Biochemist: The target is a bacterial S-adenosylmethionine decarboxylase, with this sequence: MARRWRHDSAGPMTFGMELILDLGGCAPEGISDAEVIRGYARELVKLIEMKPFGEPIIEHFGHDDPVTSGYTLVQLIETSSIVGHFSEKLGRAYLNIFSCRRFDSELALRFSADWFGSDEIRQTLIIR

The starting design is an 86-residue minibinder: MLSEAERERISANAVAAYREAAARRGLPVDVTPRFSIVSVASDDRVVGVLRVPLPDGDRTLYLPVYHRRDPETGTWHATIILRERR

Backbone model:
């Protein structure tokens, strides 16, 4: 009882946490390159101390709408997922980092913004 | 795959690229960045990460480094994109 309450996890009444990031002003070189996005997923998983489940899925689609054209990232982790959509035309990244385990959301935010060279950050943190 | 000598050159190139870019932007150059290879995409393309401790605080800057090997010379070159808001 007491250890669960003292937040060795996400807390006694919560399922987990989700960090939602809208990154603007991203470097085109980063968001338009599947290998850079793959590197992001691999490093983020290590940084927030999660275990990946399989390889990241990275696909480029949305070609019939230039605003939505870009990569989509799905990296399963043992406790949930990391999902991203990258708009090349807008220079933006839309990220969802969800885990049933507590993670350092400020560290995840700083890493994500640095990696993609973003100068415009909007975040929402949801405790679930 | 990459030899140990190639890995050392790639690492050194990444640190040098940071120092050159940071000098132009007034960011700290007298720091000890830590480099790691993230992905070997092909025999002439590598993605790495630099972890740069910033002296003003406990913040670390995380920079992707794009490595390409010149097919004519076999020389590796590193590119970093830095933005001043960091």

Where do they meet?

Structural biologist: Three binder strands lie across a mostly helical surface. There the target offers acidic Asp33, Glu35, Glu43 and Asp114, basic Arg38, Arg42 and Arg110, and hydrophobic Val36, Leu47, Leu107, Phe111 and Trp115. All structures and binding outcomes here are computed, not measured. Each round mutates the incumbent, the best binder so far.

Biochemist: Is R45Y/R83V expected to increase affinity?

Structural biologist: No, a large decrease is expected. Binder Arg45, on the second strand, forms a salt bridge with target Asp33, while loop residue Arg83 rests against target Gly117. The variant cannot be placed reliably, so its contacts are unknown and neither mutation can be singled out.

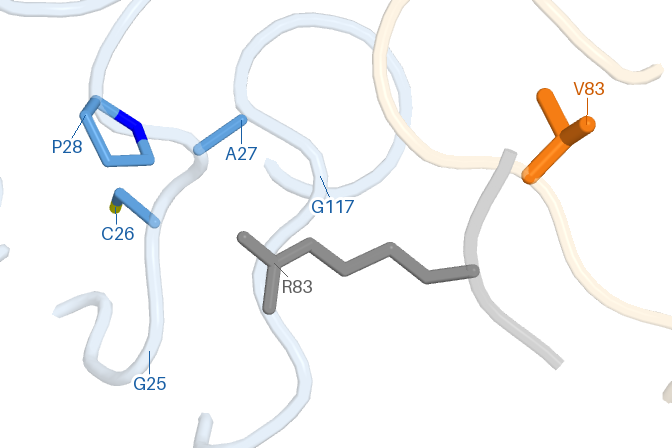
R83V, overlaid on the earlier pose near target Ala27, Pro28 and Gly117, with the old side chain gray, the new one orange and target residues blue. In every panel, a dashed line is a polar contact in that particular model; only those that persist from model to model count as bonds in the text.

Biochemist: True or false: R45Q/Y66D changes predicted binding very little.

Structural biologist: False; it deteriorates sharply. Again there is no trustworthy pose. The binder gives up the Arg45 charge, and third-strand Tyr66, which touched target Val36, becomes a carboxylate. Both changes plausibly suit this acidic and hydrophobic patch poorly.

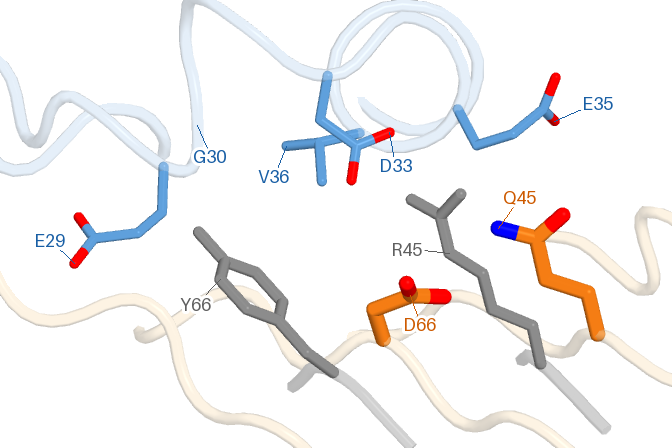
R45Q/Y66D with target Asp33, Glu35 and Val36.

Biochemist: What would you expect from A41R?

Structural biologist: Weaker binding, likely. Binder Ala41, on the first strand, sits against target Glu35. Arginine keeps that contact and adds a salt bridge to target Asp33, so the contacts alone don't explain the loss.

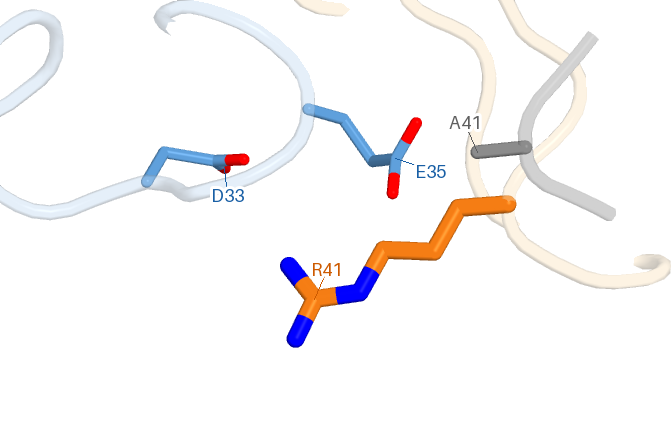
A41R with target Asp33 and Glu35.

Biochemist: True or false: A41S/R45S strengthens binding.

Structural biologist: False; predicted binding is essentially unchanged. Binder Ser41 still meets target Glu35, while Ser45 only grazes it and loses the bridge to target Asp33. That bridge is apparently dispensable, at least in this combination.

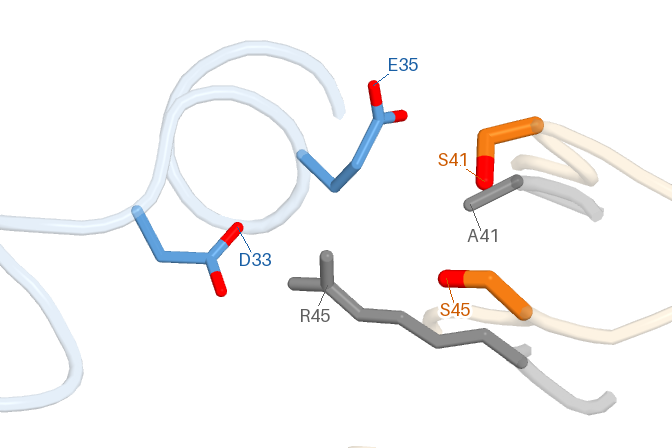
A41S/R45S with target Asp33 and Glu35.

Biochemist: Does R83Y weaken or strengthen the association?

Structural biologist: It is predicted to weaken it. The tyrosine lies against target Gly117, as arginine did, and binder Ile81 gains contact with target Ala27. Nothing in those contacts accounts for the decline.

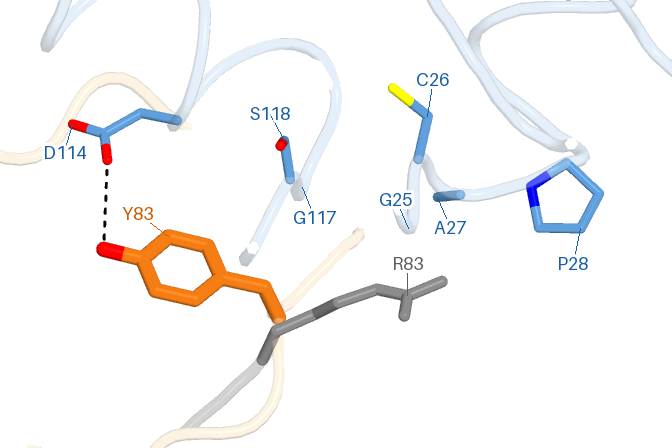
R83Y with target Ala27, Pro28 and Gly117.

Biochemist: Is R85M expected to raise affinity?

Structural biologist: No change is expected. Neither arginine nor methionine at this position near the binder's C-terminus engages the target persistently, which probably explains why the charge matters little.

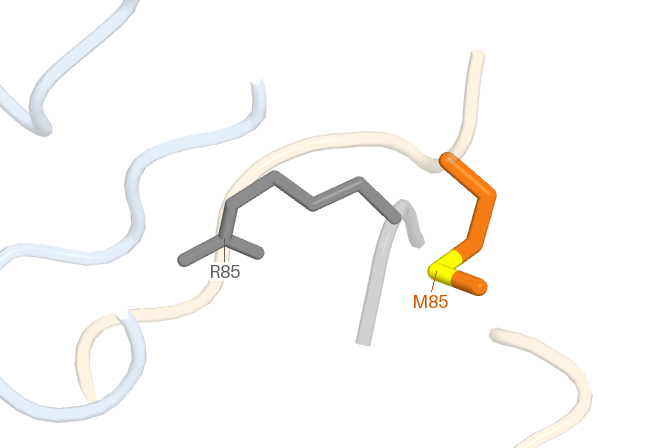
R85M, with the old binder overlaid on the new pose and no target residue close enough to draw.

Biochemist: True or false: R83W makes little difference.

Structural biologist: False; modelled binding deteriorates. Tryptophan also keeps the contact with target Gly117. With both aromatics faring worse, I infer that a bulky ring suits this loop position poorly.

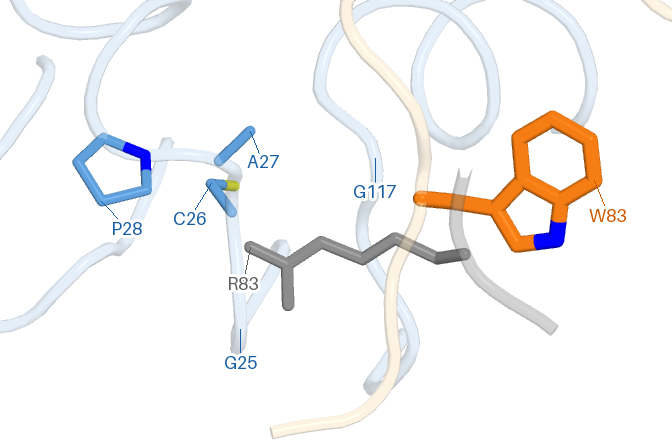
R83W with target Ala27, Pro28 and Gly117.

Biochemist: What would you expect with A41N?

Structural biologist: Probably weaker binding. Asparagine touches target Glu35 just as alanine does, without adding a hydrogen bond. Since arginine also loses and serine is tolerated in its pair, binder position 41 seems to prefer a small side chain.

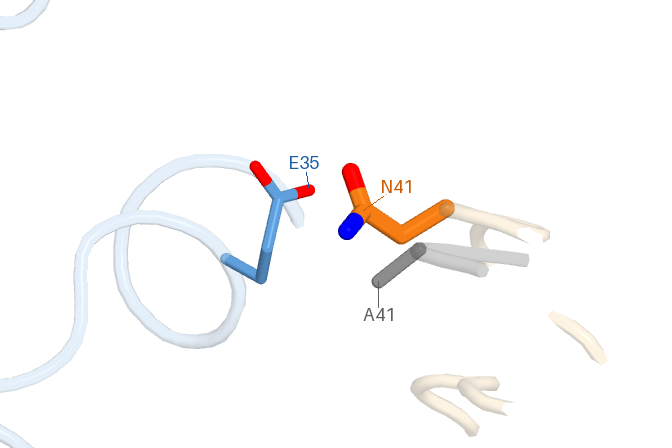
A41N with target Glu35.

Biochemist: True or false: S39N strengthens binding.

Structural biologist: True, predicted binding improves. Binder Ser39, on the first strand, only brushes target Glu35 and Arg42. Asparagine hydrogen-bonds to Glu35 and settles against Arg42. Its longer reach and an amide that can both donate and accept hydrogen bonds probably suit these oppositely charged neighbors. This variant becomes the incumbent.

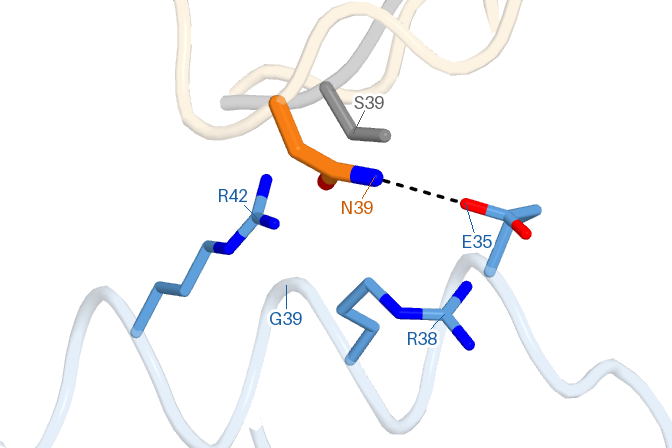
S39N with target Glu35, Arg38, Gly39 and Arg42.

Biochemist: Does R45M weaken or strengthen the association?

Structural biologist: It weakens it in the prediction. Methionine keeps the contact with target Glu35 but cannot pair with target Asp33. Lost charge can't be the whole story, given the earlier serine pair; perhaps a sizeable side chain between these acids is worthwhile only when positively charged.

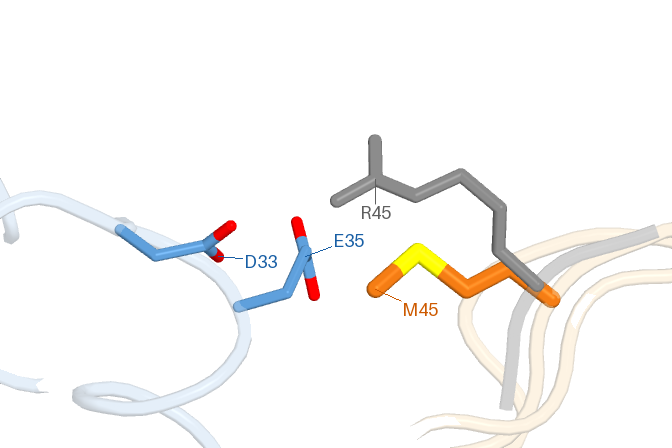
R45M with target Asp33 and Glu35.

Biochemist: Is V38A/L61K expected to increase affinity?

Structural biologist: Yes, an increase is expected. On the binder's third strand, Lys61 forms a salt bridge with target Asp114, which leucine hardly reached. On the first, Ala38 retains valine's contacts with target Gly39 and Glu43. Binder Asn39 gains a hydrogen bond to the target's Glu35 backbone and contact with its Arg38, and binder Val47 reaches target Val36, although Arg83 leaves target Gly117. The smaller alanine may let the strand sit closer, but the credit is shared. Both mutations carry forward.

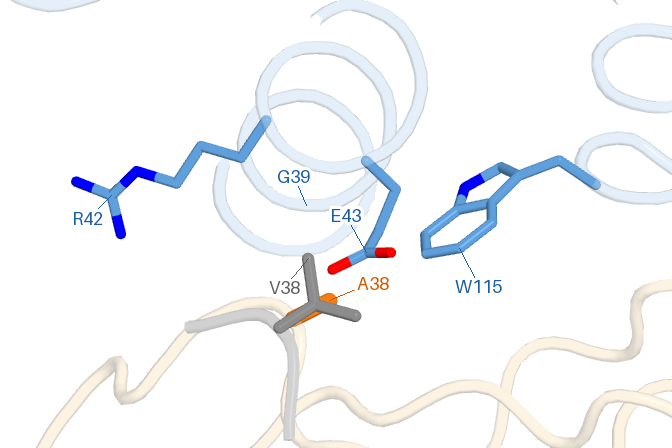
V38A with target Gly39, Arg42, Glu43 and Trp115.

Biochemist: True or false: V49L/Y66L changes binding very little.

Structural biologist: False; computed binding improves. Leu49, on the binder's second strand, keeps valine's contacts with target Glu43 and Trp115 and extends to target Phe111. Leu66 takes over tyrosine's contact with target Val36, which binder Ile81 now touches too. Better filling of the hydrophobic surface is a reasonable inference, though neither leucine is tested alone. Both join the incumbent.

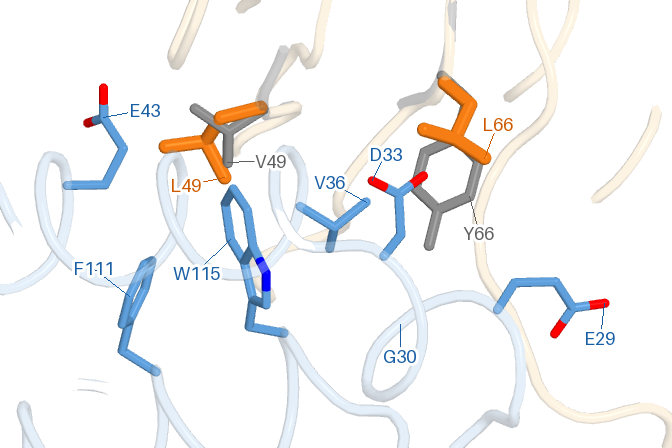
V49L/Y66L with target Val36, Glu43, Phe111 and Trp115.

Biochemist: What would you expect from E84P?

Structural biologist: Roughly unchanged binding, probably. Binder Glu84 has no lasting contact with the target, and proline merely skims target Pro28. This loop position appears peripheral.

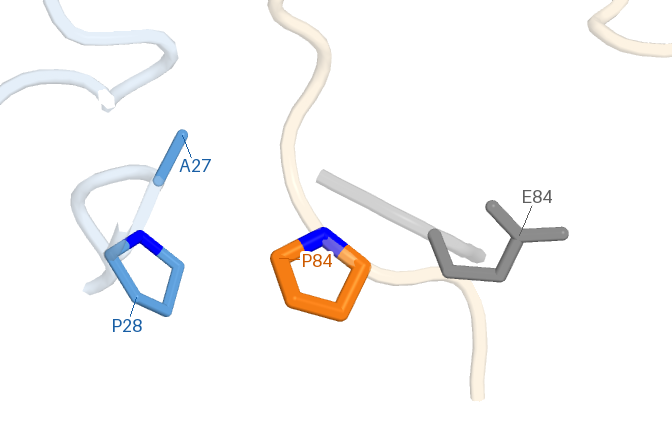
E84P with target Ala27 and Pro28.

Biochemist: True or false: A38F/R59H strengthens binding.

Structural biologist: False; predicted binding gets much weaker. The pose shifts, with binder Phe38 touching target Arg38, Gly39 and Arg42 but no longer Glu43. Binder Asn39 loses its hydrogen bonds to the target's Glu35 backbone and Arg42, along with its Arg38 contact. In a binder loop, His59 replaces a like-charge encounter with target Arg110 by a hydrogen bond, which looks favorable. I suspect the phenylalanine ring wedges the strand away, but the two mutations aren't separated.

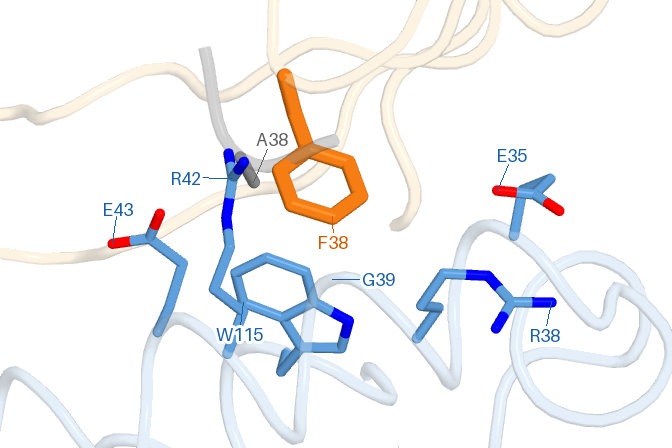
A38F with target Arg38, Gly39, Arg42 and Glu43.

Biochemist: Does Y62H/L82S weaken or strengthen the association?

Structural biologist: Neither, by prediction. On the binder's third strand, His62 loses tyrosine's contacts with target Leu47 and Leu107, but keeps Phe111 and the backbone hydrogen bond to Asp114, which it also leans against. Those may be enough. Binder position 82 makes only glancing loop contacts either way.

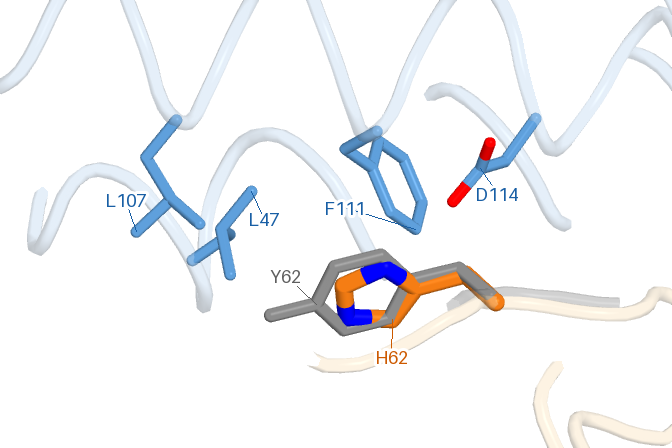
Y62H with target Leu47, Leu107, Phe111 and Asp114.

Biochemist: Is K61R/R85K expected to increase affinity?

Structural biologist: No change is expected. Binder Arg61 loses lysine's salt bridge to target Asp114, while binder Tyr62 gains contact with that aspartate. Position 85 gives up only a faint touch on target Asp119. So that particular bridge seems unnecessary, at least while position 61 stays positive.

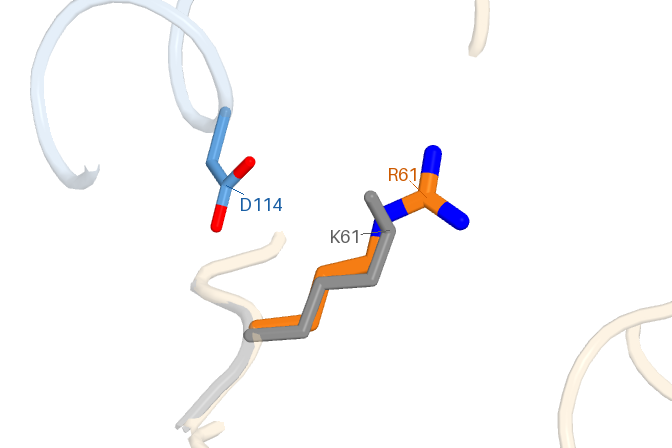
K61R with target Asp114.

Biochemist: True or false: I37V changes binding very little.

Structural biologist: True, as modelled. Both side chains at this first-strand position scarcely reach target Glu43. Binder Ala38 loses contact with target Gly39, at no evident cost.

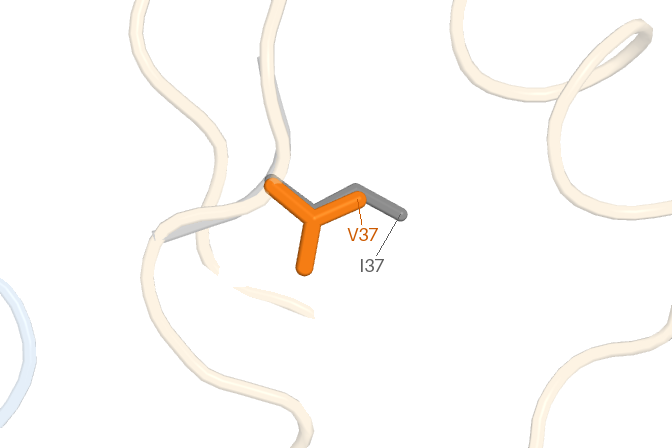
I37V, with no target residue close enough to draw.

Biochemist: What would you expect from N39R/L66M?

Structural biologist: Roughly the same binding, most likely. Binder Arg39 trades asparagine's hydrogen bonds for a salt bridge with target Glu35, but brings its charge close to target Arg38. The backbones of binder Ile37 and Ala38 gain hydrogen bonds to target Arg42, while Ala38 leaves target Gly39. Met66 meets target Val36 more loosely than leucine did. Gains and losses may cancel.

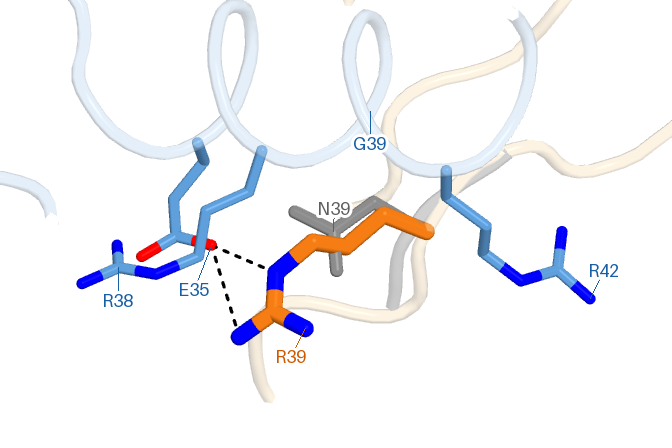
N39R with target Glu35, Arg38, Gly39 and Arg42.

Biochemist: True or false: L82I/R83I strengthens binding.

Structural biologist: False; predicted binding is essentially unchanged. In the incumbent, Arg83 hydrogen-bonds to the target's Gly25 backbone and touches its Ala27. Ile83 does neither, and binder Ile81 leaves target Val36, but Ile82 gains contact with target Gly117. This loop apparently can rearrange without needing arginine.

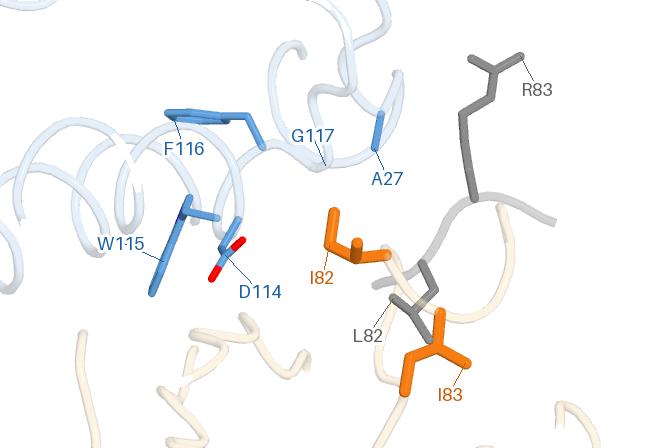
L82I/R83I, with the old binder overlaid on the new pose, near target Ala27, Asp114 and Gly117.

Biochemist: Which design is best overall?

Structural biologist: The incumbent carrying V38A/S39N/V49L/L61K/Y66L, which has a confidently modelled interface and is predicted to bind far better than the start. Its sequence is: MLSEAERERISANAVAAYREAAARRGLPVDVTPRFSIANVASDDRVVGLLRVPLPDGDRTKYLPVLHRRDPETGTWHATIILRERR

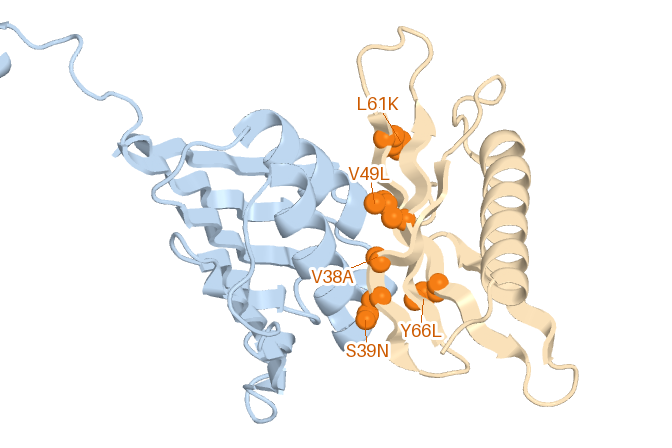
The final complex, with the target pale blue, the binder pale orange and side chains that differ from the start as orange spheres.

Biochemist: What does this target want from a binder?

Structural biologist: The predictions favor a close-fitting first strand: small side chains at binder positions 38 and 41, facing target Gly39 and Glu35, and a hydrogen-bonding residue at 39. Asparagine there is the only improvement isolated by a single mutation, though arginine is tolerated alongside L66M.

They also favor aliphatic side chains over the hydrophobic surface, with binder Leu49 against target Phe111 and Trp115 and Leu66 against target Val36. Binder Val47 and Pro64 also cover Trp115, but are never varied. Position 62 takes tyrosine or, alongside L82S, histidine, each touching target Phe111 and hydrogen-bonding through its backbone to Asp114.

Positive residues face the target's acids: binder Arg45 at Asp33, Lys61 at Asp114 and the untested Arg51 at Glu43. Individual salt bridges guarantee little, however, since one is gained in a losing variant and others vanish without predicted cost.

The predictions disfavor larger residues at binder position 41, methionine at 45 and aromatics at 83. Phenylalanine at 38 and aspartate at 66 are also suspect, although each appears only with a second mutation. The changes tried at peripheral positions 37, 82, 84 and 85 offer no predicted gain.